The target is an Arm DNA-binding domain-containing protein from Riemerella anatipestifer, possibly just one domain of it. The site is a largely helical surface near the end of the chain, where hydrophobic side chains lie among charged and polar ones.

Target sequence: MKYSFFLKKDHKNKDGKYPLYLNLYIHKQRKRIPVELYIKNRDWSQTKQEVLKTCDQHHDFNLILRDIEAKINKIEIQYRLTNEPLTVDKCAELLRRPDLTVDFISFMEYEMRLKNMEENSLKNHCSVLKKLKEYTATLLFADVNETFISKYRKLVVHFK

The starting binder, a minibinder of 81 residues: SKKLKKREKEFKKLKKEVRKDFKKLQKKFKNGTITDSDLKKYTKKLFELKKLVSNPKDERIFYSLVFDFLVLLYKIEKANN

Folding the sequences together gives this model.
């Protein structure tokens, strides 16, 4: 997989800025994905693939670009490890997904929807989710540690 | 990257042990012989696996195992009424 960012210079906005796009190249296919950043031509380095310090927001914009690159790298690694063919459309779809990795409850709901579970297994998983939501309003991945699991175990399993 | 590949191999080995131990827990639950000590030991081993997570695939596997364990805890509670 190859990728690069570029300014689409068809039309500039009222502030003289151009929209930034991501080019994806996978297996002889190409797709252009809007990044939804607007940058003056003089503030963009095509060679360095970065927003220059002449833009007041350069630090924040470059963090957004580095985050997009990190997501692309994770997607490529995932597909290499599973030997599944990666397409430009699939990569674009994965880049558009909300990041669900912060909230553990949302992760569990997502995992349940992807799995083709038996009705009884699905009922048990749904019951676990309901019980966790009653125990805590929010549960981030960072909160899922040994202490939390031990406290939850003692709460739900009565061994004296 | 040698450190990452070593950690991935260690994760794969410990994951097999965790899955084997989980099956033993399920058997003990069915037989009515499961104890708090069994659950406590498994919890510790499960979180040793977390220390070896080095990539998104292994991270997803770990949290899926956590979910499976939470389902077992629910089943034990339901059986105890």
């Amino acid at each position: 997989m190859k990728y690069s960012f570029f300014l689409k210079k068809d039309h500039k906005n009222k502030d003289g800025k151009y929209p930034l796009y991501l080019n994806l190249y996978i297996h002889k296919q190409r797709k252009r994905i809007p990044v939804e950043l607007y940058i003056k031509n003089r503030d963009w380095s095509q060679t360095k693939q970065e927003v220059l310090k002449t833009c007041d927001q350069h630090h924040d914009f470059n963090l957004i670009l580095r985050d997009i690159e990190a997501k692309i790298n994770k997607i490529e690694i995932q597909y290499r490890l599973t030997n599944e063919p990666l397409t430009v459309d699939k990569c674009a779809e994965l880049l558009r997904r909300p990041d669900l990795t912060v909230d553990f409850i949302s992760f569990m709901e997502y995992e349940m929807r992807l799995k083709n579970m038996e009705e009884n297994s699905l009922k048990n998983h749904c019951s676990v989710l309901k019980k966790l939501k009653e125990y805590t309003a929010t549960l981030l991945f960072a909160d899922v540690n040994e202490t939390f699991i031990s406290k939850y175990r003692k709460l739900v399993v009565h061994f004296k | 990257s040698k450190k990452l590949k070593k950690r991935e191999k260690e994760f794969k080995k410990l994951k097999k042990e965790v899955r084997k131990d989980f099956k033993k827990l399920q058997k003990k639950f069915k037989n009515g012989t499961i104890t708090d000590s069994d659950l406590k030991k498994y919890t510790k081993k499960l979180f040793e696996l977390k220390k070896l997570v080095s990539n998104p695939k292994d991270e997803r596997i770990f949290y899926s195992l956590v979910f499976d364990f939470l389902v077992l805890l629910y089943k034990i509670e339901k059986a105890n009424n």

The binder meets the site with its second and third helices. Each trial alters the working design, meaning the best so far, and is compared with it. All structures and effects on binding come from computation and have not been tested by experiment.

Suppose we change the binder's isoleucine 34 to serine and tyrosine 74 to isoleucine: is it worth it? Probably not; binding is predicted to fall. Loop position 34 only grazes the target either way. In the third helix, Tyr74 hydrogen-bonds to target Ser127 and rests against Val128. Isoleucine keeps Val128 and reaches Lys131 and Tyr152, but cannot form that bond. It may suit this partly polar spot poorly, though the two changes are not separated.

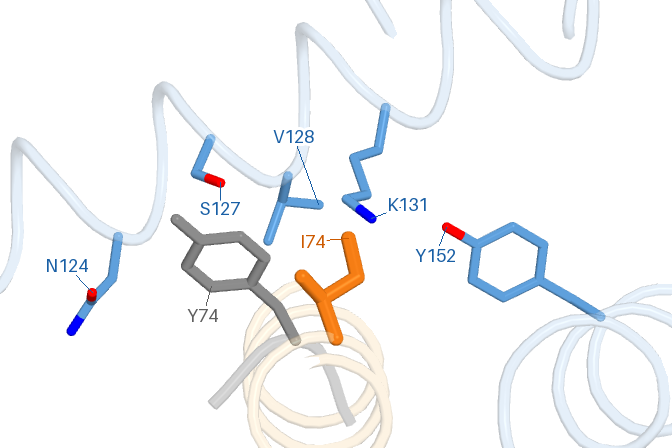
Tyrosine 74 to isoleucine near target Ser127, Val128 and Lys131, with the old side chain gray, the new one orange and target residues blue. Each close-up shows one of several predicted models, with close polar atoms joined by dashes; the description keeps to bonds found in a majority of the models.

Is phenylalanine 67 to arginine a gain or a loss for binding? Seemingly a gain, by the prediction. In the third helix, Phe67 lies against target Met108, Met112, His125 and Val128. Arginine keeps Met108 and His125 and adds a salt bridge to Glu111, despite the like charge of Lys115 nearby. A long side chain with a polar tip plausibly fits this mixed surface better than an aromatic ring. Arg67 joins the working design.

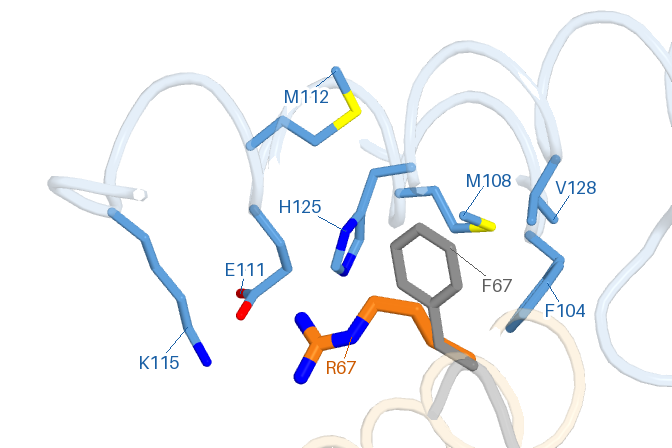
Phenylalanine 67 to arginine, with target Met108, Glu111, Lys115 and His125.

Does isoleucine 76 to valine make a stronger binder or a weaker one? Neither; it is expected to bind equivalently. Both side chains touch target Val157 from late in the third helix, so isoleucine's extra carbon appears dispensable. The working design stays as it is.

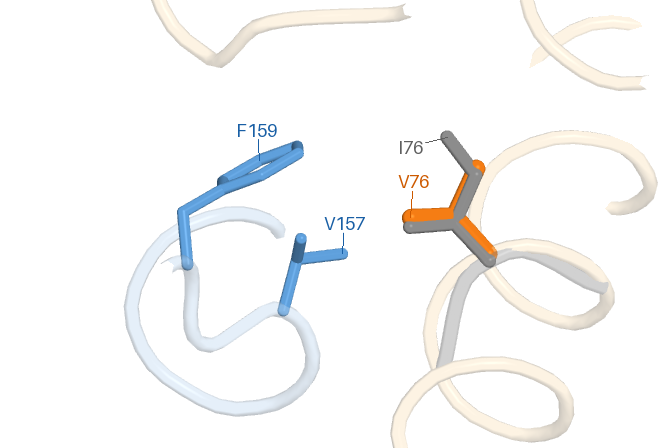
Isoleucine 76 to valine beside target Val157 and Phe159.

Is the binder worse after arginine 60 to lysine and glutamate 77 to tyrosine? Yes, it is predicted to bind worse. Early in the third helix, Arg60 forms salt bridges with target Asp99 and Glu111 and leans on Phe107, whereas lysine makes only glancing contact. At the helix's other end, tyrosine replaces the Glu77 salt bridge to target Lys131 with a hydrogen bond and packing. Either loss of charge pairing could matter, and neither change is kept.

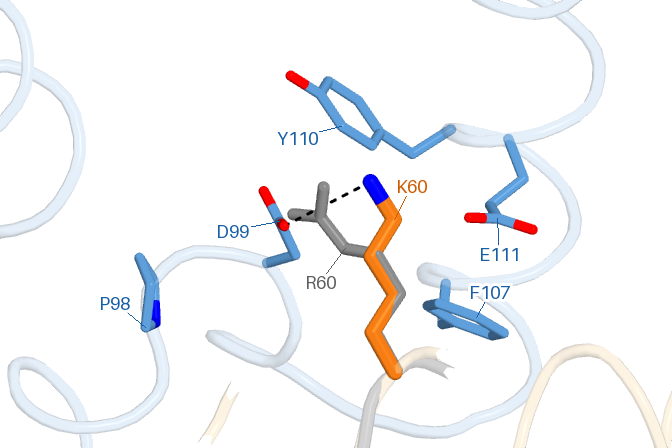
Arginine 60 to lysine, with target Asp99, Phe107 and Glu111.

Would threonine 43 to valine, with lysine 44 to arginine, be worthwhile? Not for binding; no change is expected. Both sit in the second helix. Valine has threonine's branched shape and covers target Ile149 just as it does, while position 44 hardly reaches Glu146 with either side chain. The pair is set aside.

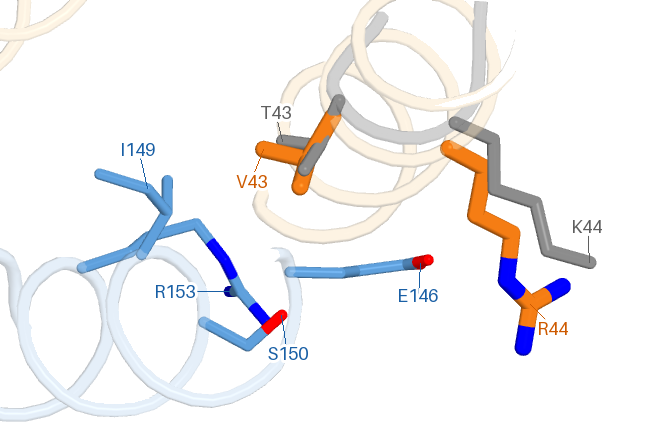
Threonine 43 to valine and lysine 44 to arginine, near target Glu146 and Ile149.

Do aspartate 36 to tyrosine and serine 64 to aspartate amount to a gain or a loss? The modeling suggests a loss. In the second helix, Asp36 pairs with target Arg153, and tyrosine substitutes a hydrogen bond and packing for that salt bridge. In the third helix, Ser64 only brushes target Glu111, but aspartate puts a negative charge beside it. Lost attraction and new repulsion may both contribute, and the changes are dropped.

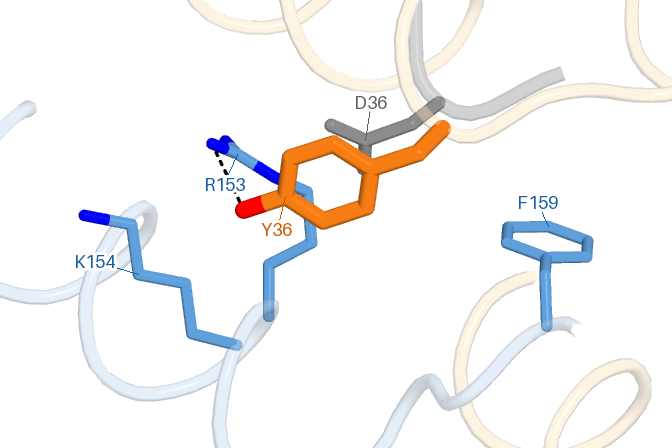
Aspartate 36 to tyrosine, with target Arg153, Lys154 and Phe159.

Which describes the variant with tyrosine 74 to arginine and glutamate 77 to lysine: stronger or weaker? Weaker, according to the prediction. Arg74 preserves the hydrogen bond to target Ser127 but brings positive charge close to Lys131. Lys77 still touches target Val156 but forfeits the salt bridge to that same lysine. The likely lesson is that Lys131 makes a poor neighbor for positive side chains, so both are left out.

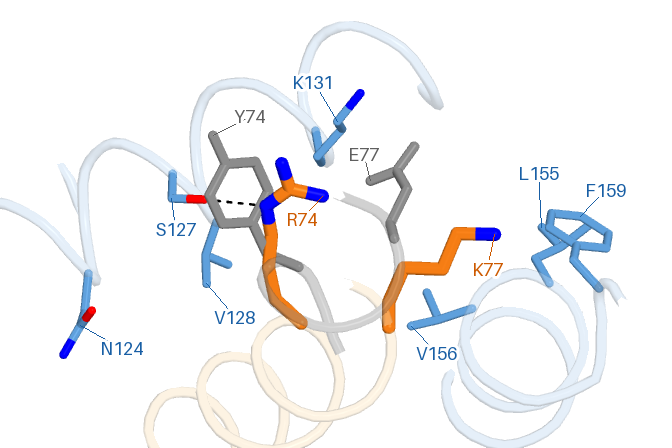
Tyrosine 74 to arginine and glutamate 77 to lysine, around target Ser127, Lys131 and Val156.

Does arginine 67 to proline leave the binder worse off? No, its computed binding is about the same. Proline loses the salt bridge to target Glu111 and the His125 contact, but escapes the like charge of Lys115 and sits against Phe104 and Met108. These effects may cancel, although proline usually strains a helix. The salt bridge is evidently not essential, so it may not fully explain arginine's earlier gain. Arg67 stays.

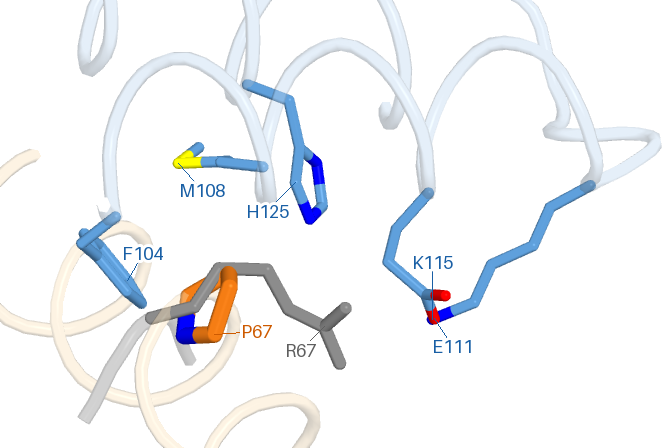
Arginine 67 to proline, with target Phe104, Met108, Glu111 and Lys115.

Is it worth changing tyrosine 63 to phenylalanine and tyrosine 74 to glutamate? Probably, yes; a gain in binding is predicted. In the third helix, Phe63 gives up a hydrogen bond to the backbone of target Phe141, yet keeps the ring's contacts with Phe104, Phe107, Phe141 and Val144. Glu74 exchanges the Ser127 hydrogen bond for a salt bridge to target Lys131. A plain ring suits a hydrophobic patch and an acid suits a lysine, but the credit cannot be divided. Both enter the working design.

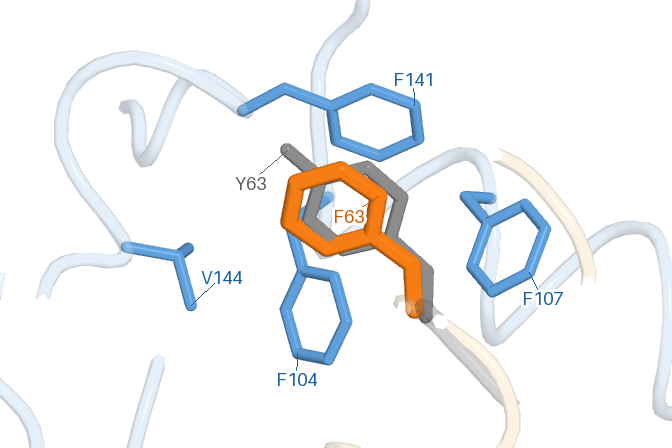
Tyrosine 63 to phenylalanine among target Phe104, Phe107, Phe141 and Val144.

Would you call serine 64 to tyrosine a gain or a loss? Seemingly a loss in predicted binding. Ser64 now hydrogen-bonds to target Glu111. Tyrosine does too, and adds packing against Phe107 and Glu111, but the binder's salt bridges from Arg67 to Glu111 and from Glu77 to Lys131 disappear. The bulky ring may unsettle neighboring contacts, so serine remains.

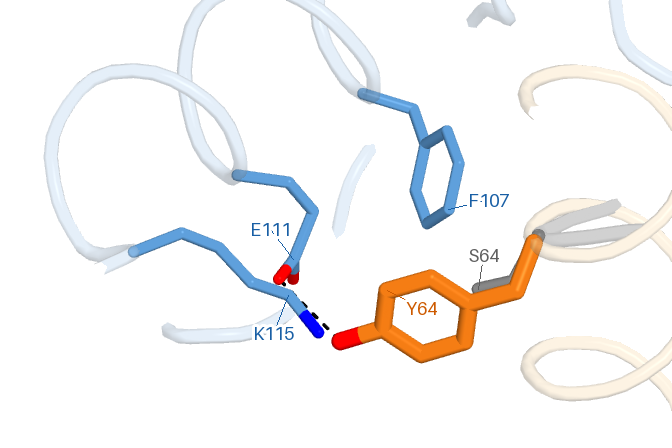
Serine 64 to tyrosine, with target Phe107, Glu111 and Lys115.

Is the binder stronger or weaker with glutamate 59 to leucine? Neither; the modeled binding is equivalent. Near the start of the third helix, Glu59 pairs with target Arg97 but also lies near the negative Asp99. Leucine sheds both interactions and keeps contact with target Phe141, which the binder's Lys50, Val53 and Phe62 now touch too. The trade seems even, and Glu59 is retained.

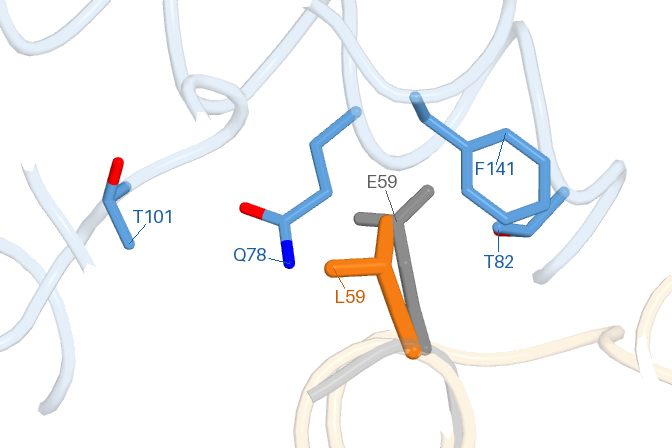
Glutamate 59 to leucine near target Thr101 and Phe141, with the old binder laid onto the new pose.

Do aspartate 36 to tyrosine and serine 64 to alanine make this a worse binder? Yes, weaker binding is expected. Tyr36 again gives up the salt bridge to target Arg153, and alanine cannot hydrogen-bond to Glu111. Alanine brings neither bulk nor charge, which casts suspicion on position 36, but this pairing cannot prove it. Neither change carries forward.

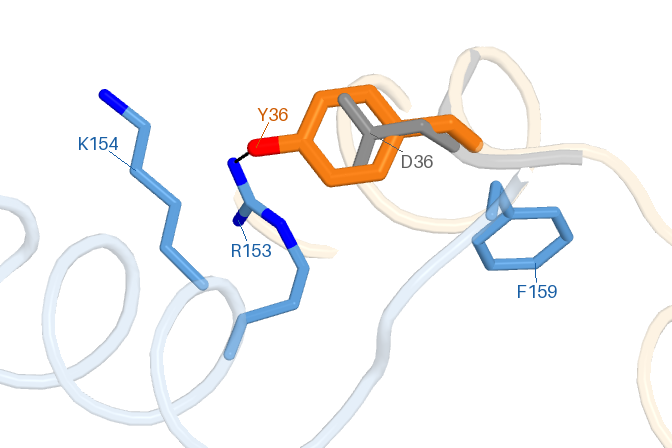
Aspartate 36 to tyrosine beside target Arg153 and Phe159.

Is there anything to gain from glutamate 59 to valine with isoleucine 76 to leucine? Not for binding; no change is predicted. Val59 touches target Phe141, much as leucine does there, and Leu76 keeps the Val157 contact. Both positions seem tolerant. The hydrogen bond from binder Ser64 to target Glu111 also vanishes without evident cost. The working design is unchanged.

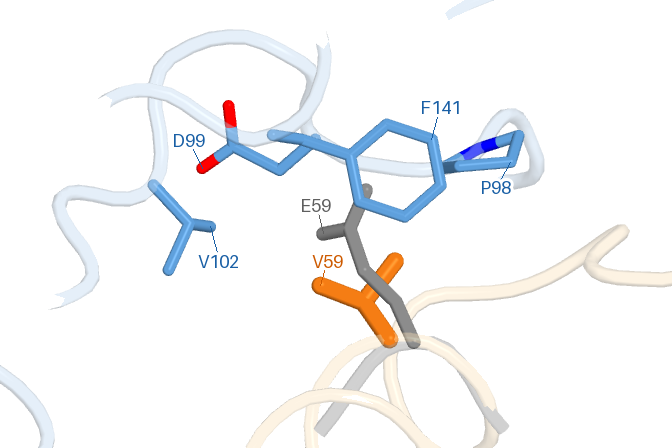
Glutamate 59 to valine near target Asp99 and Phe141, with the old binder laid onto the new pose.

Does lysine 78 to glutamine count as a gain or a loss? Seemingly neither; the prediction is a wash. From the end of the third helix, either side chain hydrogen-bonds to target Asn124, so a positive charge appears unnecessary. The binder's Glu77 loses its salt bridge to target Lys131, perhaps harmlessly because Glu74 still pairs with it. Lys78 stays.

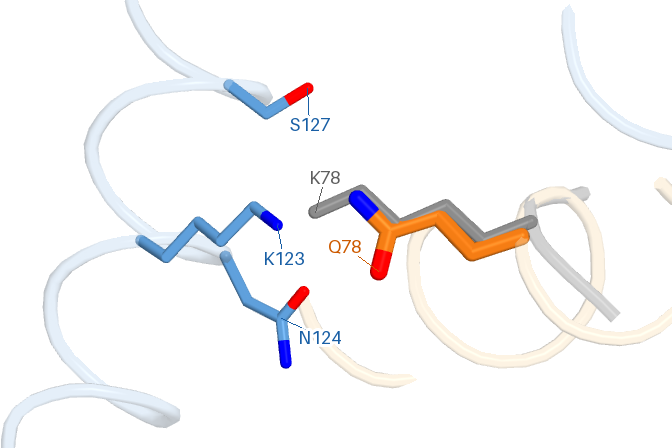
Lysine 78 to glutamine, with target Lys123, Asn124 and Ser127.

Which do aspartate 36 to threonine and serine 64 to phenylalanine give, a stronger binder or a weaker one? A far weaker one, as modeled. Thr36 keeps target Phe159 but loses Arg153, which now has the binder's positive Lys40 close by. Phe64 presses on target Phe107 and Glu111 with no hydrogen bond, and Arg67 again loses its salt bridge. Disrupting both regions at once may explain the size of the drop. The pair is discarded.

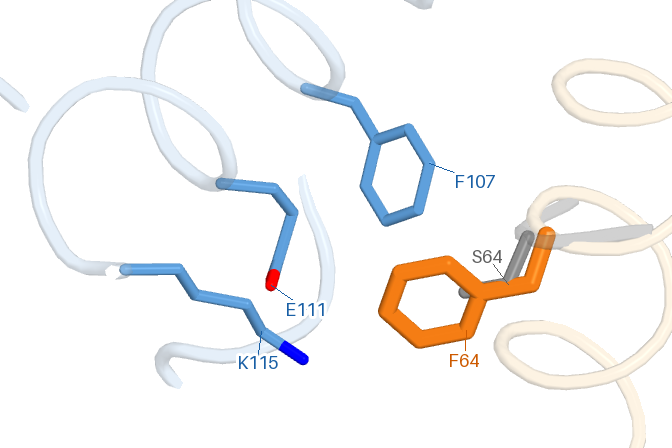
Serine 64 to phenylalanine, with target Phe107, Glu111 and Lys115.

Is binding worse after arginine 67 to serine and valine 71 to tyrosine? Yes, it is predicted to be worse. Serine touches target Phe104 and Met108 but loses Glu111 and His125. One helical turn along, Val71 touches only target His125, while tyrosine spreads onto Met108 and Val128 as well. Proline at 67 loses the same contacts without penalty, so serine's polarity or tyrosine's bulk may be responsible; the contacts do not settle it. Neither is adopted.

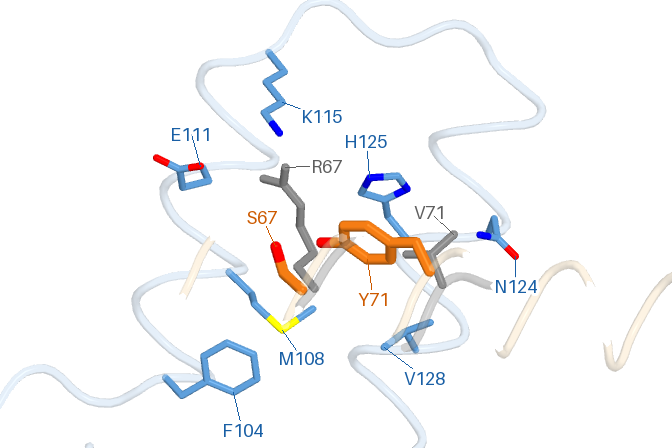
Arginine 67 to serine and valine 71 to tyrosine, with target Met108, Glu111, His125 and Val128.

Is lysine 57 to arginine worth making? Not for binding; no change is expected. Neither side chain holds a steady contact with the target from this early part of the third helix, and the charge is conserved. A few contacts shift elsewhere without apparent consequence, and Lys57 remains.

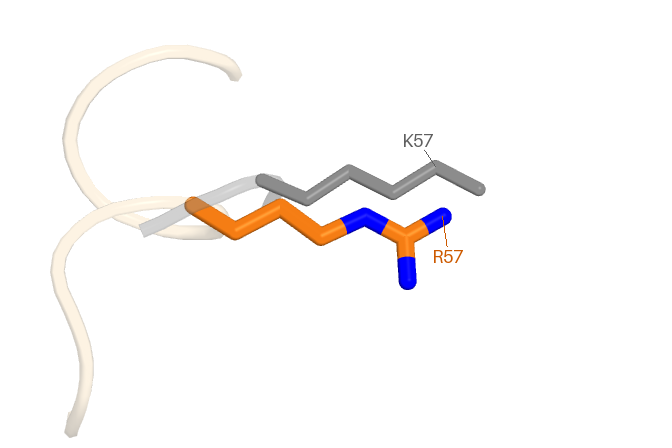
Lysine 57 to arginine, with no target residue close enough to be drawn.

The best design overall carries phenylalanine 67 to arginine, tyrosine 63 to phenylalanine and tyrosine 74 to glutamate. It is predicted to bind far better than the starting binder, with a confidently modeled interface.

Final sequence: SKKLKKREKEFKKLKKEVRKDFKKLQKKFKNGTITDSDLKKYTKKLFELKKLVSNPKDERIFFSLVRDFLVLLEKIEKANN

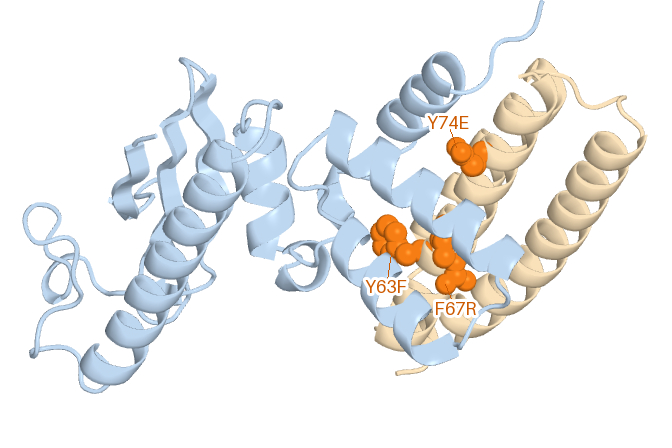
The whole final complex, with the target pale blue, the binder pale orange and side chains that differ from the start as orange spheres.

For this target, the predictions favor a hydrophobic center bordered by matched charges. The binder's Phe63, Val66 and Leu70 cover the target surface around Phe104. Its Phe47 and Phe69 meet target Ile149, and Leu39 and Leu73 lie against Arg153. Most of these are never varied, so their importance is inferred from contacts.

Around that center, the predictions favor acids at binder positions 74 and 77 facing target Lys131, aspartate at 36 facing Arg153, and arginine at 60 by Phe107, though this evidence comes from paired changes. Single changes support arginine over phenylalanine at 67, where proline does about as well, and serine over tyrosine at 64. Binder positions 43, 44, 57, 59, 76 and 78 tolerate the substitutions tried.

The predictions discourage positive charge beside target Lys131, giving up the acid opposite Arg153, and a bulky ring or an acid at binder position 64 next to target Glu111. Extra packing alone is no assurance of better predicted binding.